# Side-chain swaps in a minibinder against a bacterial DUF4365 protein

The target was a bacterial DUF4365 domain-containing protein: MATGWNNQLTKQVGEYLAAAELCRRGFVAATFSGNVPHYDILASNEAGHHVAVQVKAILRSAWQFDVTKFVDVQLEGKKQVIGDCKPAPYRNLICIFIRLAEYGKDEFYILEWKSLQKLAVHSHCRYLERHGYIRPKKPDSMHLSIDTNDLREYRDNWSVLSDRVTE

The starting design was a 66-residue minibinder: DSIIEFIKFVIEINKKELKEIEKQLKEGDLNPENRRLLRYAYAVLEYTLEMSIKRLPKKEAKEKKS

Predicted starting complex, target first:
């Protein structure tokens, strides 16, 4: 019953909550419980449009990432050099971030994976710039933390699911 | 047709997942917090299953209630 089990349950609850919210908005959503490498949910609306969803759930604190999920980073000595942005792991991928709370008070943040990528790279670059592109303690650390304040403009941003302008 | 088949697929996955959660609640070594979280997951999935069945045409929904 260690913290690892709690992390598993947090993910499971988050996935089901996300699927339920999608159902409230006219989708039918299948959860895959880790059986597909790039998304957690596949959802479809009445028009037959499919949306792939990745869910990130936490109980508290912030979401933790390796920034190299989003962008190539190379070390020149202790200096981090930002390379090319990585392609999305799946086309038209939506990310749903969930901070679990009491029943009915869970917090949802919804954004396209490309928007998440931009936010993550910007945050990492801003931090590096403040330090001359050499991280103070561990120059080779690719750790990135994203909190609810970073995601504030995406709070309850469910509209990203429906009318994504024909591009 | 393809949306109906997708709904049927979702219903079958959800039913399997509900059975797995029932097994975990029955057999799992769960502290009170983990049991609460797992029961929460069960309730949410039941809701999702109900909503998915409601999305089927009446004839198809009758087949899937059991």
């Amino acid at each position: 019953m260690a913290t690892g089990w709690n992390n598993q349950l947090t993910k499971q609850v988050g996935e089901y909550l996300a699927a339920a919210e999608l159902c409230r908005r006219g989708f039918v959503a299948a959860t895959f419980s880790g059986n597909v490498p790039h998304y957690d949910i596949l959802a479809s609306n009445e028009a037959g449009h499919h949306v792939a969803v990745q869910v990130k759930a936490i109980l508290r604190s912030a979401w933790q990432f390796d920034v190299t999920k989003f962008v190539d980073v190379q070390l020149e000595g202790k200096k981090q050099v930002i390379g090319d942005c990585k392609p999305a792991p799946y086309r038209n991928l939506i990310c749903i971030f969930i901070r679990l709370a009491e029943y009915g008070k869970d917090e949802f943040y919804i954004l396209e994976w490309k928007s998440l990528q931009k936010l993550a790279v910007h945050s990492h670059c801003r931090y590096l710039e403040r330090h001359g592109y050499i991280r103070p303690k561990k120059p080779d650390s690719m750790h990135l933390s994203i909190d609810t304040n970073d995601l504030r403009e995406y709070r309850d941003n469910w509209s990203v699911l429906s009318d994504r302008v024909t591009e | 047709d393809s949306i109906i088949e997708f709904i049927k697929f979702v219903i079958e996955i959800n039913k399997k997942e509900l059975k797995e959660i029932e097994k975990q609640l029955k057999e799992g070594d769960l502290n009170p917090e983990n049991r609460r979280l797992l029961r929460y997951a069960y309730a949410v999935l039941e809701y999702t299953l109900e909503m998915s069945i409601k999305r089927l045409p009446k004839k198809e929904a009758k087949e899937k209630k059991s």

The site spanned a helical face of the target, including Leu9, Val13, Tyr16 and Ala20, and a neighbouring strand carrying Val28, Ala29 and Ala30. The binder's first helix lay along the strand, and its second covered the helical face.

Every structure and every verdict on binding came from computational prediction, not measurement. Each round made one swap in the binder's parent sequence, the best design up to that point.

## Round 1: alanine 41 to glutamine

With alanine 41 to glutamine, we expected weaker binding than the parent sequence's. Ala41, on the second helix, had rested against target Val13 and Tyr16, and the variant could not be placed reliably. A longer, polar side chain probably did not fit there.

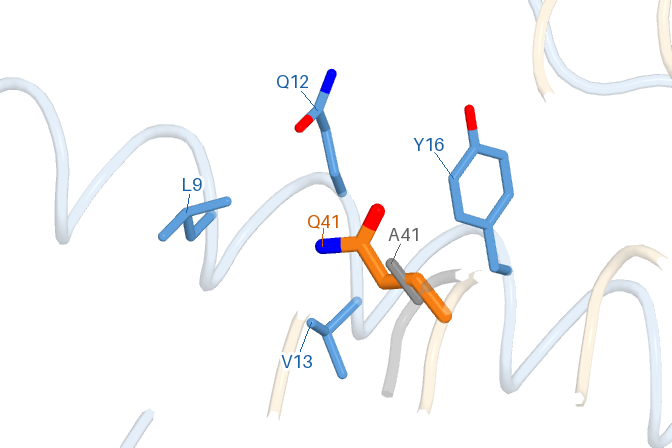
Alanine 41 to glutamine, with the old side chain gray, the new one orange, and target Leu9, Gln12, Val13 and Tyr16 blue. Throughout, dashed lines are the polar contacts of just the one model drawn; the discussion ignores those that don't recur across predictions.

## Round 2: isoleucine 3 to asparagine

Isoleucine 3 to asparagine seemed to do nothing for predicted binding and was not kept. Near the binder's N-terminus, Ile3 had grazed target Ser44 and Asn45. Asparagine hydrogen-bonded to Ser44 and touched Gly48, but such peripheral contacts apparently added little.

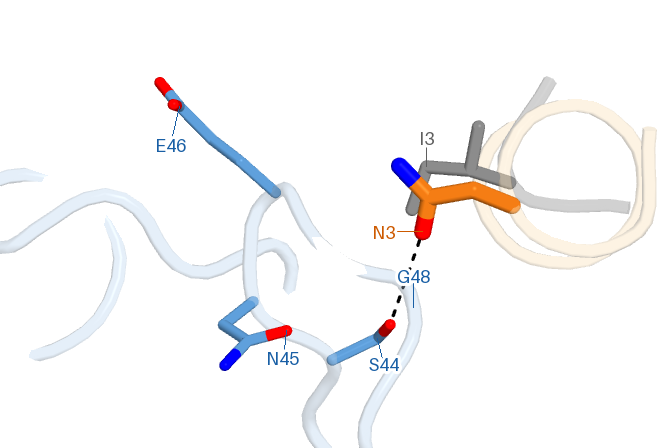
Isoleucine 3 to asparagine, beside target Ser44, Asn45, Glu46 and Gly48.

## Round 3: glutamate 33 to tyrosine

In predicted binding, glutamate 33 to tyrosine left the binder on par with the parent sequence, which stayed. Early in the second helix, glutamate had brushed target Asn6, and tyrosine merely brushed target Leu59 instead.

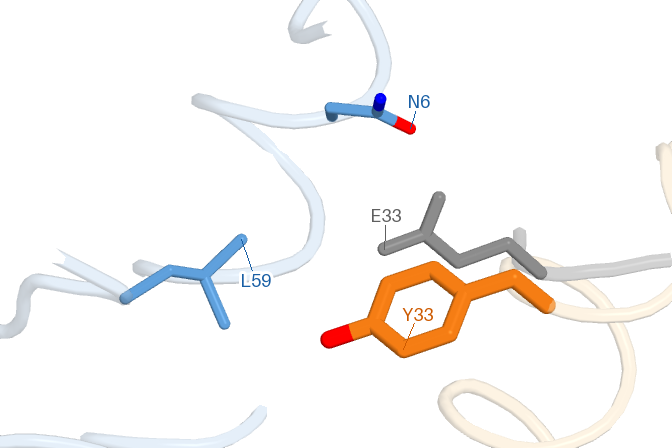
Glutamate 33 to tyrosine, near target Asn6 and Leu59.

## Round 4: valine 10 to glutamate

When valine 10 was changed to glutamate, modelled binding dropped. Val10, on the first helix, had sat against target Val28, Ala29 and Ala30, and the variant had no convincing binding mode. Burying a charge on this nonpolar patch was probably costly.

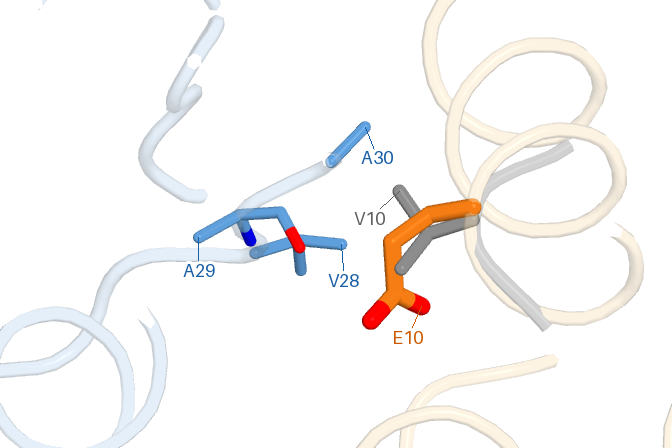
Valine 10 to glutamate, with target Val28, Ala29 and Ala30.

## Round 5: phenylalanine 9 to isoleucine

Phenylalanine 9 to isoleucine seemed to leave predicted affinity where it was, and was set aside. The first-helix ring had touched target Ala30 and Phe32, whereas isoleucine made no lasting contact. That packing was apparently dispensable.

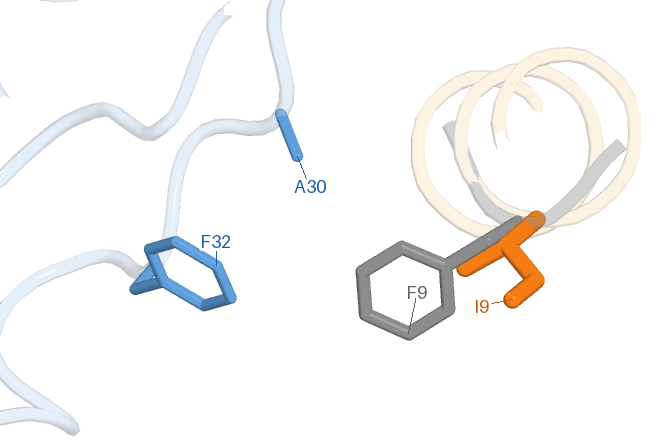
Phenylalanine 9 to isoleucine, beside target Ala30 and Phe32.

## Round 6: arginine 55 to lysine

Carrying arginine 55 to lysine, the modelled complex appeared as stable as the parent sequence's, so arginine stayed. From the second helix, Arg55 had hydrogen-bonded to the backbone of target Gly26 and Phe27. Lysine, also long and positive, gave up those bonds and leaned on target Val28.

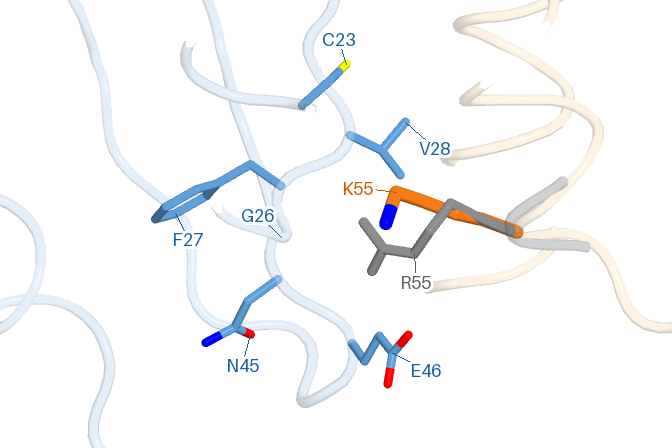
Arginine 55 to lysine, with target Cys23, Gly26, Phe27, Val28, Asn45 and Glu46.

## Round 7: arginine 55 to aspartate

For arginine 55 to aspartate, we expected weaker binding. Arginine's backbone bonds gave way to an uncertain placement of the whole binder. Since lysine had been tolerated without those bonds, the likelier problem was aspartate's short reach or its negative charge near target Glu46.

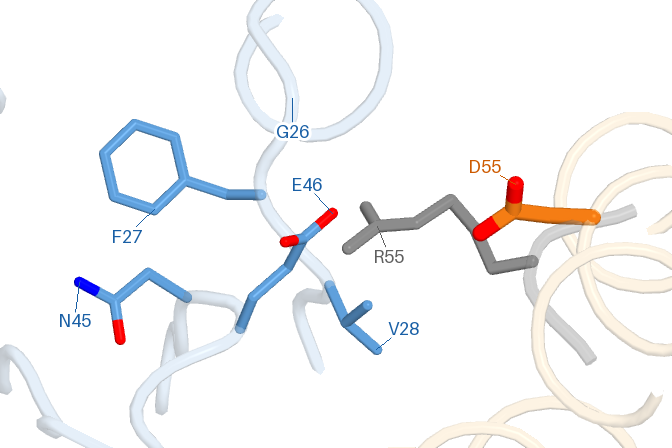
Arginine 55 to aspartate, with target Gly26, Phe27, Val28, Asn45 and Glu46.

## Round 8: threonine 48 to leucine

Threonine 48 to leucine seemed to help predicted binding, and it entered the parent sequence. On the second helix, threonine had only skimmed target Tyr16, Ala19, Ala20 and Cys23, while leucine settled against them all. Small target side chains can leave a hollow, which the larger hydrophobic residue probably filled.

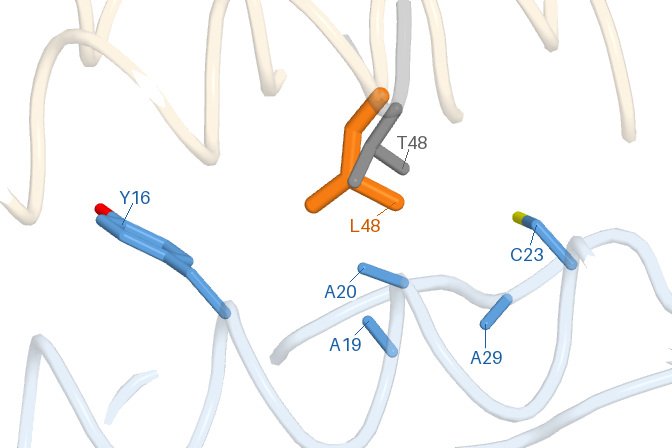
Threonine 48 to leucine, with target Tyr16, Ala19, Ala20, Cys23 and Ala29.

## Round 9: valine 10 to tryptophan

Valine 10 to tryptophan presumably made the binder inferior to the parent sequence in modelled binding. Tryptophan kept target Ala30 and reached Thr31, but gave up Val28 and Ala29. Binder Phe6 also lost target Leu42 and Ser44, suggesting that the bulky ring disturbed the first helix's seating.

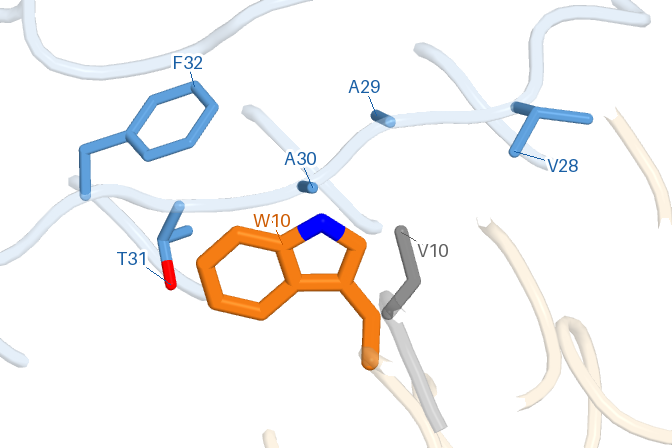
Valine 10 to tryptophan, along target Val28, Ala29, Ala30, Thr31 and Phe32.

## Round 10: glutamine 24 to alanine

With glutamine 24 changed to alanine, modelled binding held steady, and the swap was not retained. Late in the first helix, glutamine had touched target Trp5, which alanine no longer did. Other contacts came and went, so this one was probably unimportant or compensated for.

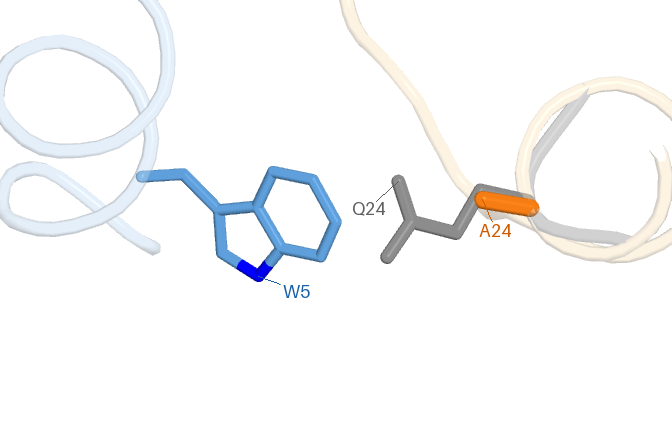
Glutamine 24 to alanine, beside target Trp5.

## Round 11: alanine 41 to valine

Alanine 41 to valine seemed to leave predicted affinity far lower. Alanine had lain against target Tyr16, but valine yielded no trustworthy complex. Because valine is nonpolar, this pointed to crowding rather than polarity alone.

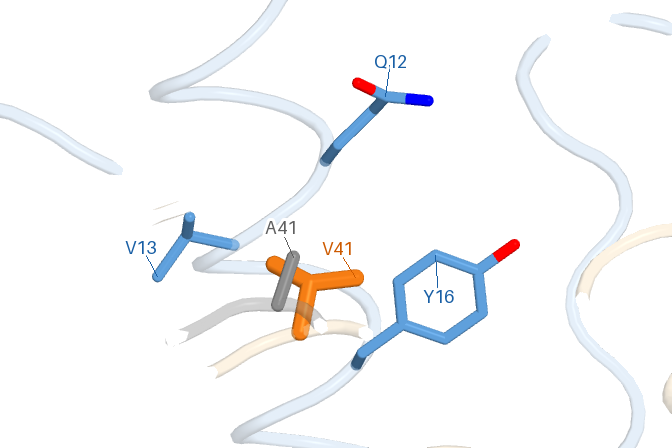
Alanine 41 to valine, with target Gln12, Val13 and Tyr16.

## Round 12: leucine 45 to tyrosine

Carrying leucine 45 to tyrosine, the modelled complex appeared much less stable. Leu45, one helical turn beyond Ala41, had also met target Tyr16, and the variant found no dependable position. A rigid ring with a hydroxyl may have been too much for that space.

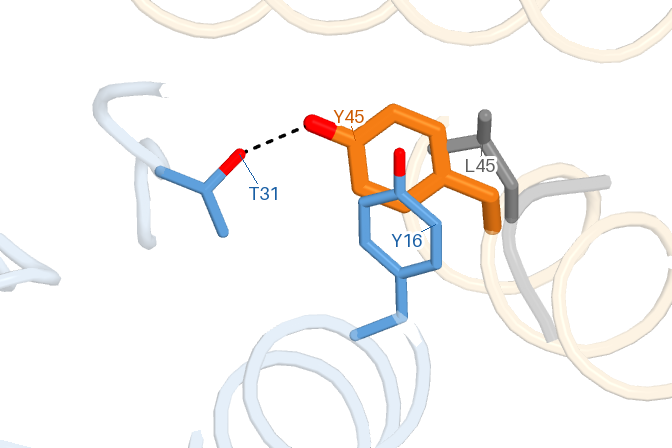
Leucine 45 to tyrosine, near target Tyr16 and Thr31.

## Round 13: alanine 41 to lysine

For alanine 41 to lysine, we expected far weaker binding. Alanine's fit against target Tyr16 was again replaced by an unreliable model. Polar, nonpolar and charged replacements had now all lost ground, and larger size was the likely common cause.

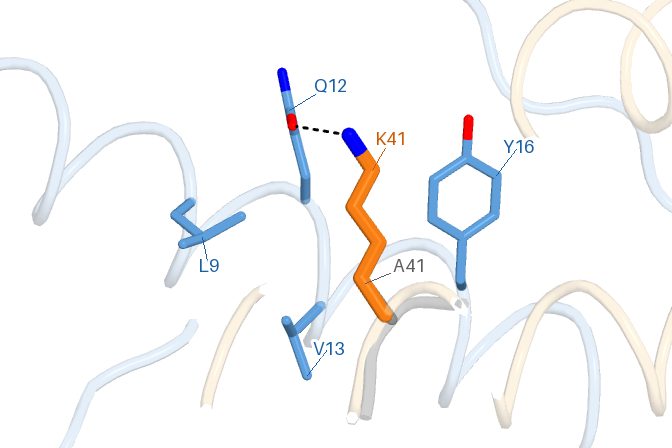
Alanine 41 to lysine, with target Leu9, Gln12, Val13 and Tyr16.

## Round 14: isoleucine 13 to leucine

Isoleucine 13 to leucine seemed to improve predicted binding and was carried forward. On the first helix, isoleucine had grazed target Thr31, whereas leucine rested on Ala30. Binder Leu37 gained target Leu59, though several other contacts lapsed. The two side chains are isomers, so branching or leucine's greater liking for helices may have mattered.

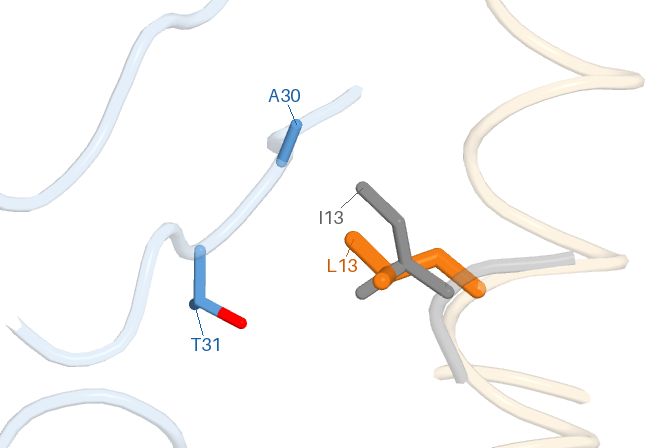
Isoleucine 13 to leucine, beside target Ala30 and Thr31.

## Round 15: leucine 48 to serine

In predicted binding, leucine 48 to serine put the binder below the parent sequence. Serine hardly reached target Tyr16, Ala19, Ala20 and Cys23, which leucine had covered, and binder Asn34 lost its hydrogen bond to target Asn6. Like threonine, serine was probably too small and polar for this hollow.

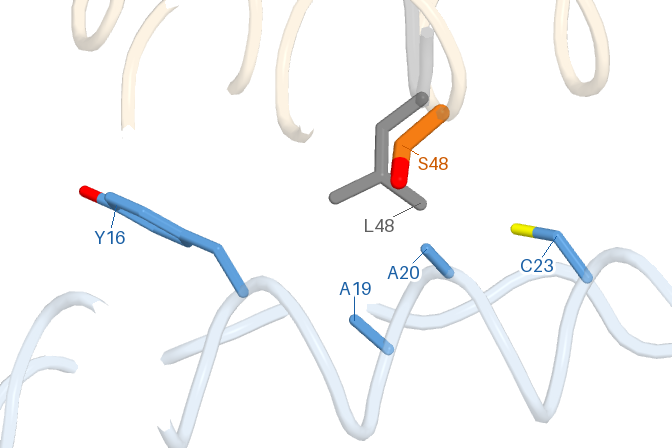
Leucine 48 to serine, with target Tyr16, Ala19, Ala20 and Cys23.

## Round 16: glutamate 17 to methionine

When glutamate 17 became methionine, modelled binding fell. Both side chains reached from the first helix to target Tyr16, so the contacts did not explain the loss. Glutamate had hydrogen-bonded to target Thr31 and Ser33 in the starting design, hinting that polarity was useful here.

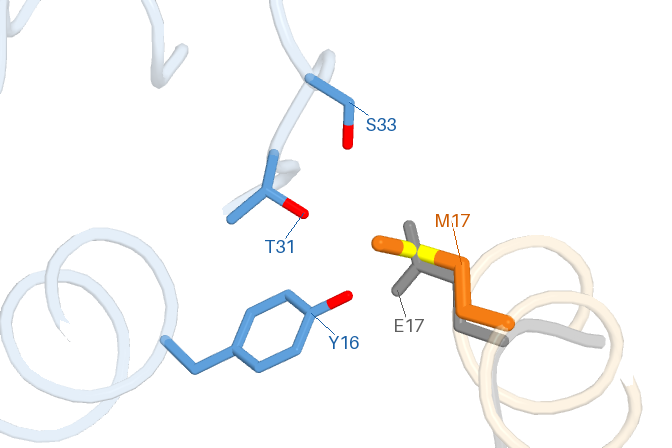
Glutamate 17 to methionine, near target Tyr16, Thr31 and Ser33.

## Round 17: valine 10 to isoleucine

Valine 10 to isoleucine seemed to leave predicted affinity much lower. Isoleucine retained target Val28, Ala29 and Ala30, but binder Glu17 lost target Tyr16, and binder Asn34 its packing against target Asn6. One extra carbon may have shifted the binder, although the contacts hardly explained so large a fall.

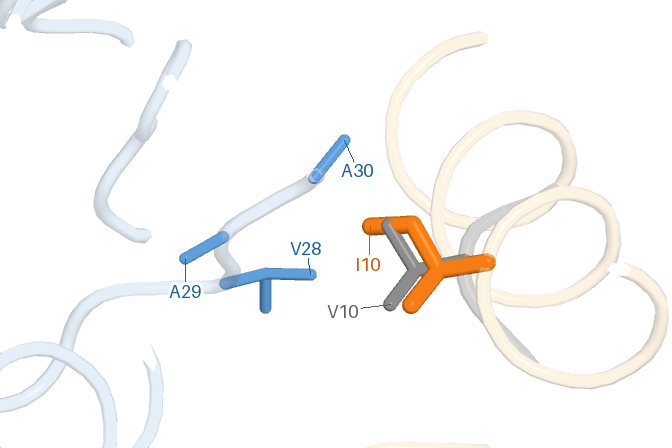
Valine 10 to isoleucine, with target Val28, Ala29 and Ala30.

## Round 18: valine 10 to leucine

Carrying valine 10 to leucine, the modelled complex appeared far less stable. Of valine's partners, leucine kept only target Ala30. Binder Ile3 and Phe6 lost target Ser44, and binder Glu17 lost target Tyr16. Every replacement at position 10 had been larger than valine, suggesting a tight fit against the strand.

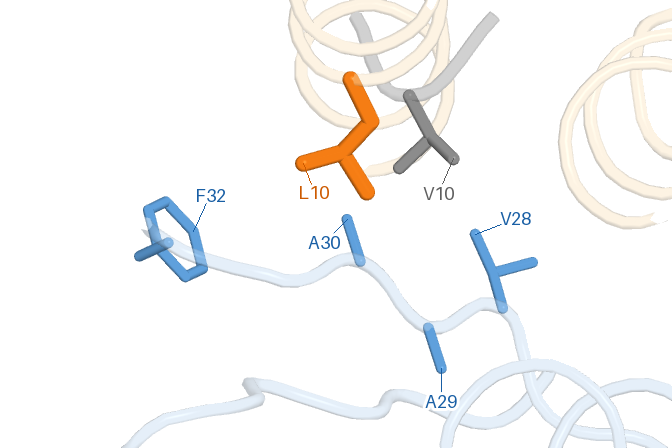
Valine 10 to leucine, with target Val28, Ala29, Ala30 and Phe32.

## Round 19: lysine 59 to tyrosine

For lysine 59 to tyrosine, we expected stronger binding, and the swap was kept. Late in the second helix, lysine had made no lasting contact, whereas tyrosine lay against target Val28 and Glu46. Binder Ile3 also reached Val28, and binder Lys62 formed a salt bridge with Glu46. The ring probably extended the interface at its edge.

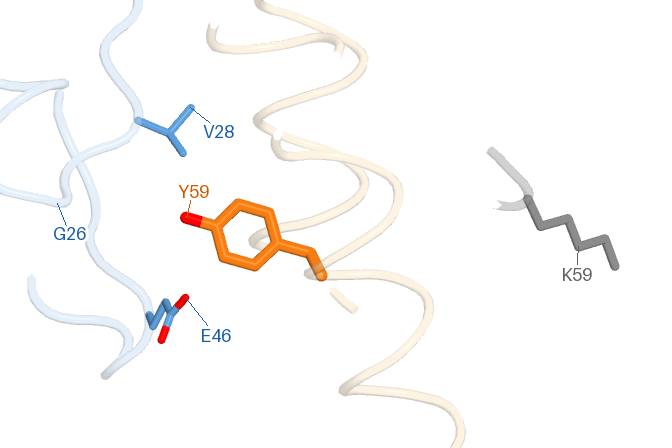
Lysine 59 to tyrosine, with the old binder laid onto the new pose beside target Gly26, Val28 and Glu46.

## The final design and the target's preferences

The best design overall combined threonine 48 to leucine, isoleucine 13 to leucine and lysine 59 to tyrosine: DSIIEFIKFVIELNKKELKEIEKQLKEGDLNPENRRLLRYAYAVLEYLLEMSIKRLPKYEAKEKKS

Its interface was modelled with confidence, and its predicted binding was far better than the starting design's.

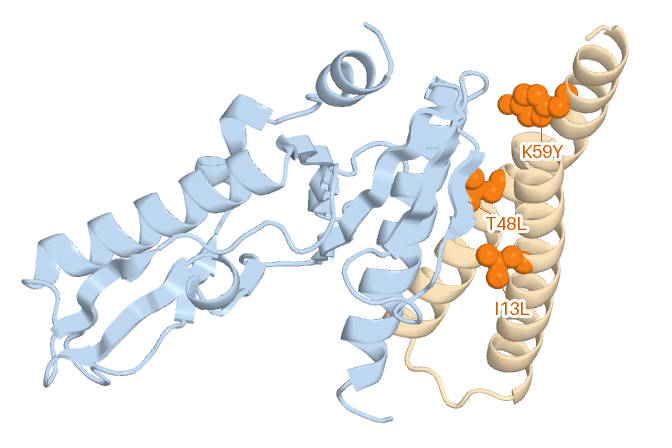
The final complex, with the target pale blue, the binder pale orange and the changed side chains as orange spheres.

The predictions favored close hydrophobic fit on both parts of the site. Against the target strand, that meant binder Val10, with leucine at 13 and tyrosine at 59. Around target Tyr16, it meant a small Ala41, leucine at 45, and leucine at 48 to fill the space beside target Ala19, Ala20 and Cys23. They also favored glutamate over methionine at binder position 17, and a long, positive side chain at 55. Binder positions 3, 9, 24 and 33 tolerated the swaps tried.

The changes to avoid, by these predictions, were added bulk at binder positions 10 and 41, tyrosine at 45, a small polar residue at 48 and aspartate at 55. Larger side chains appeared to help where there was room to fill, and to hurt where the fit was already snug.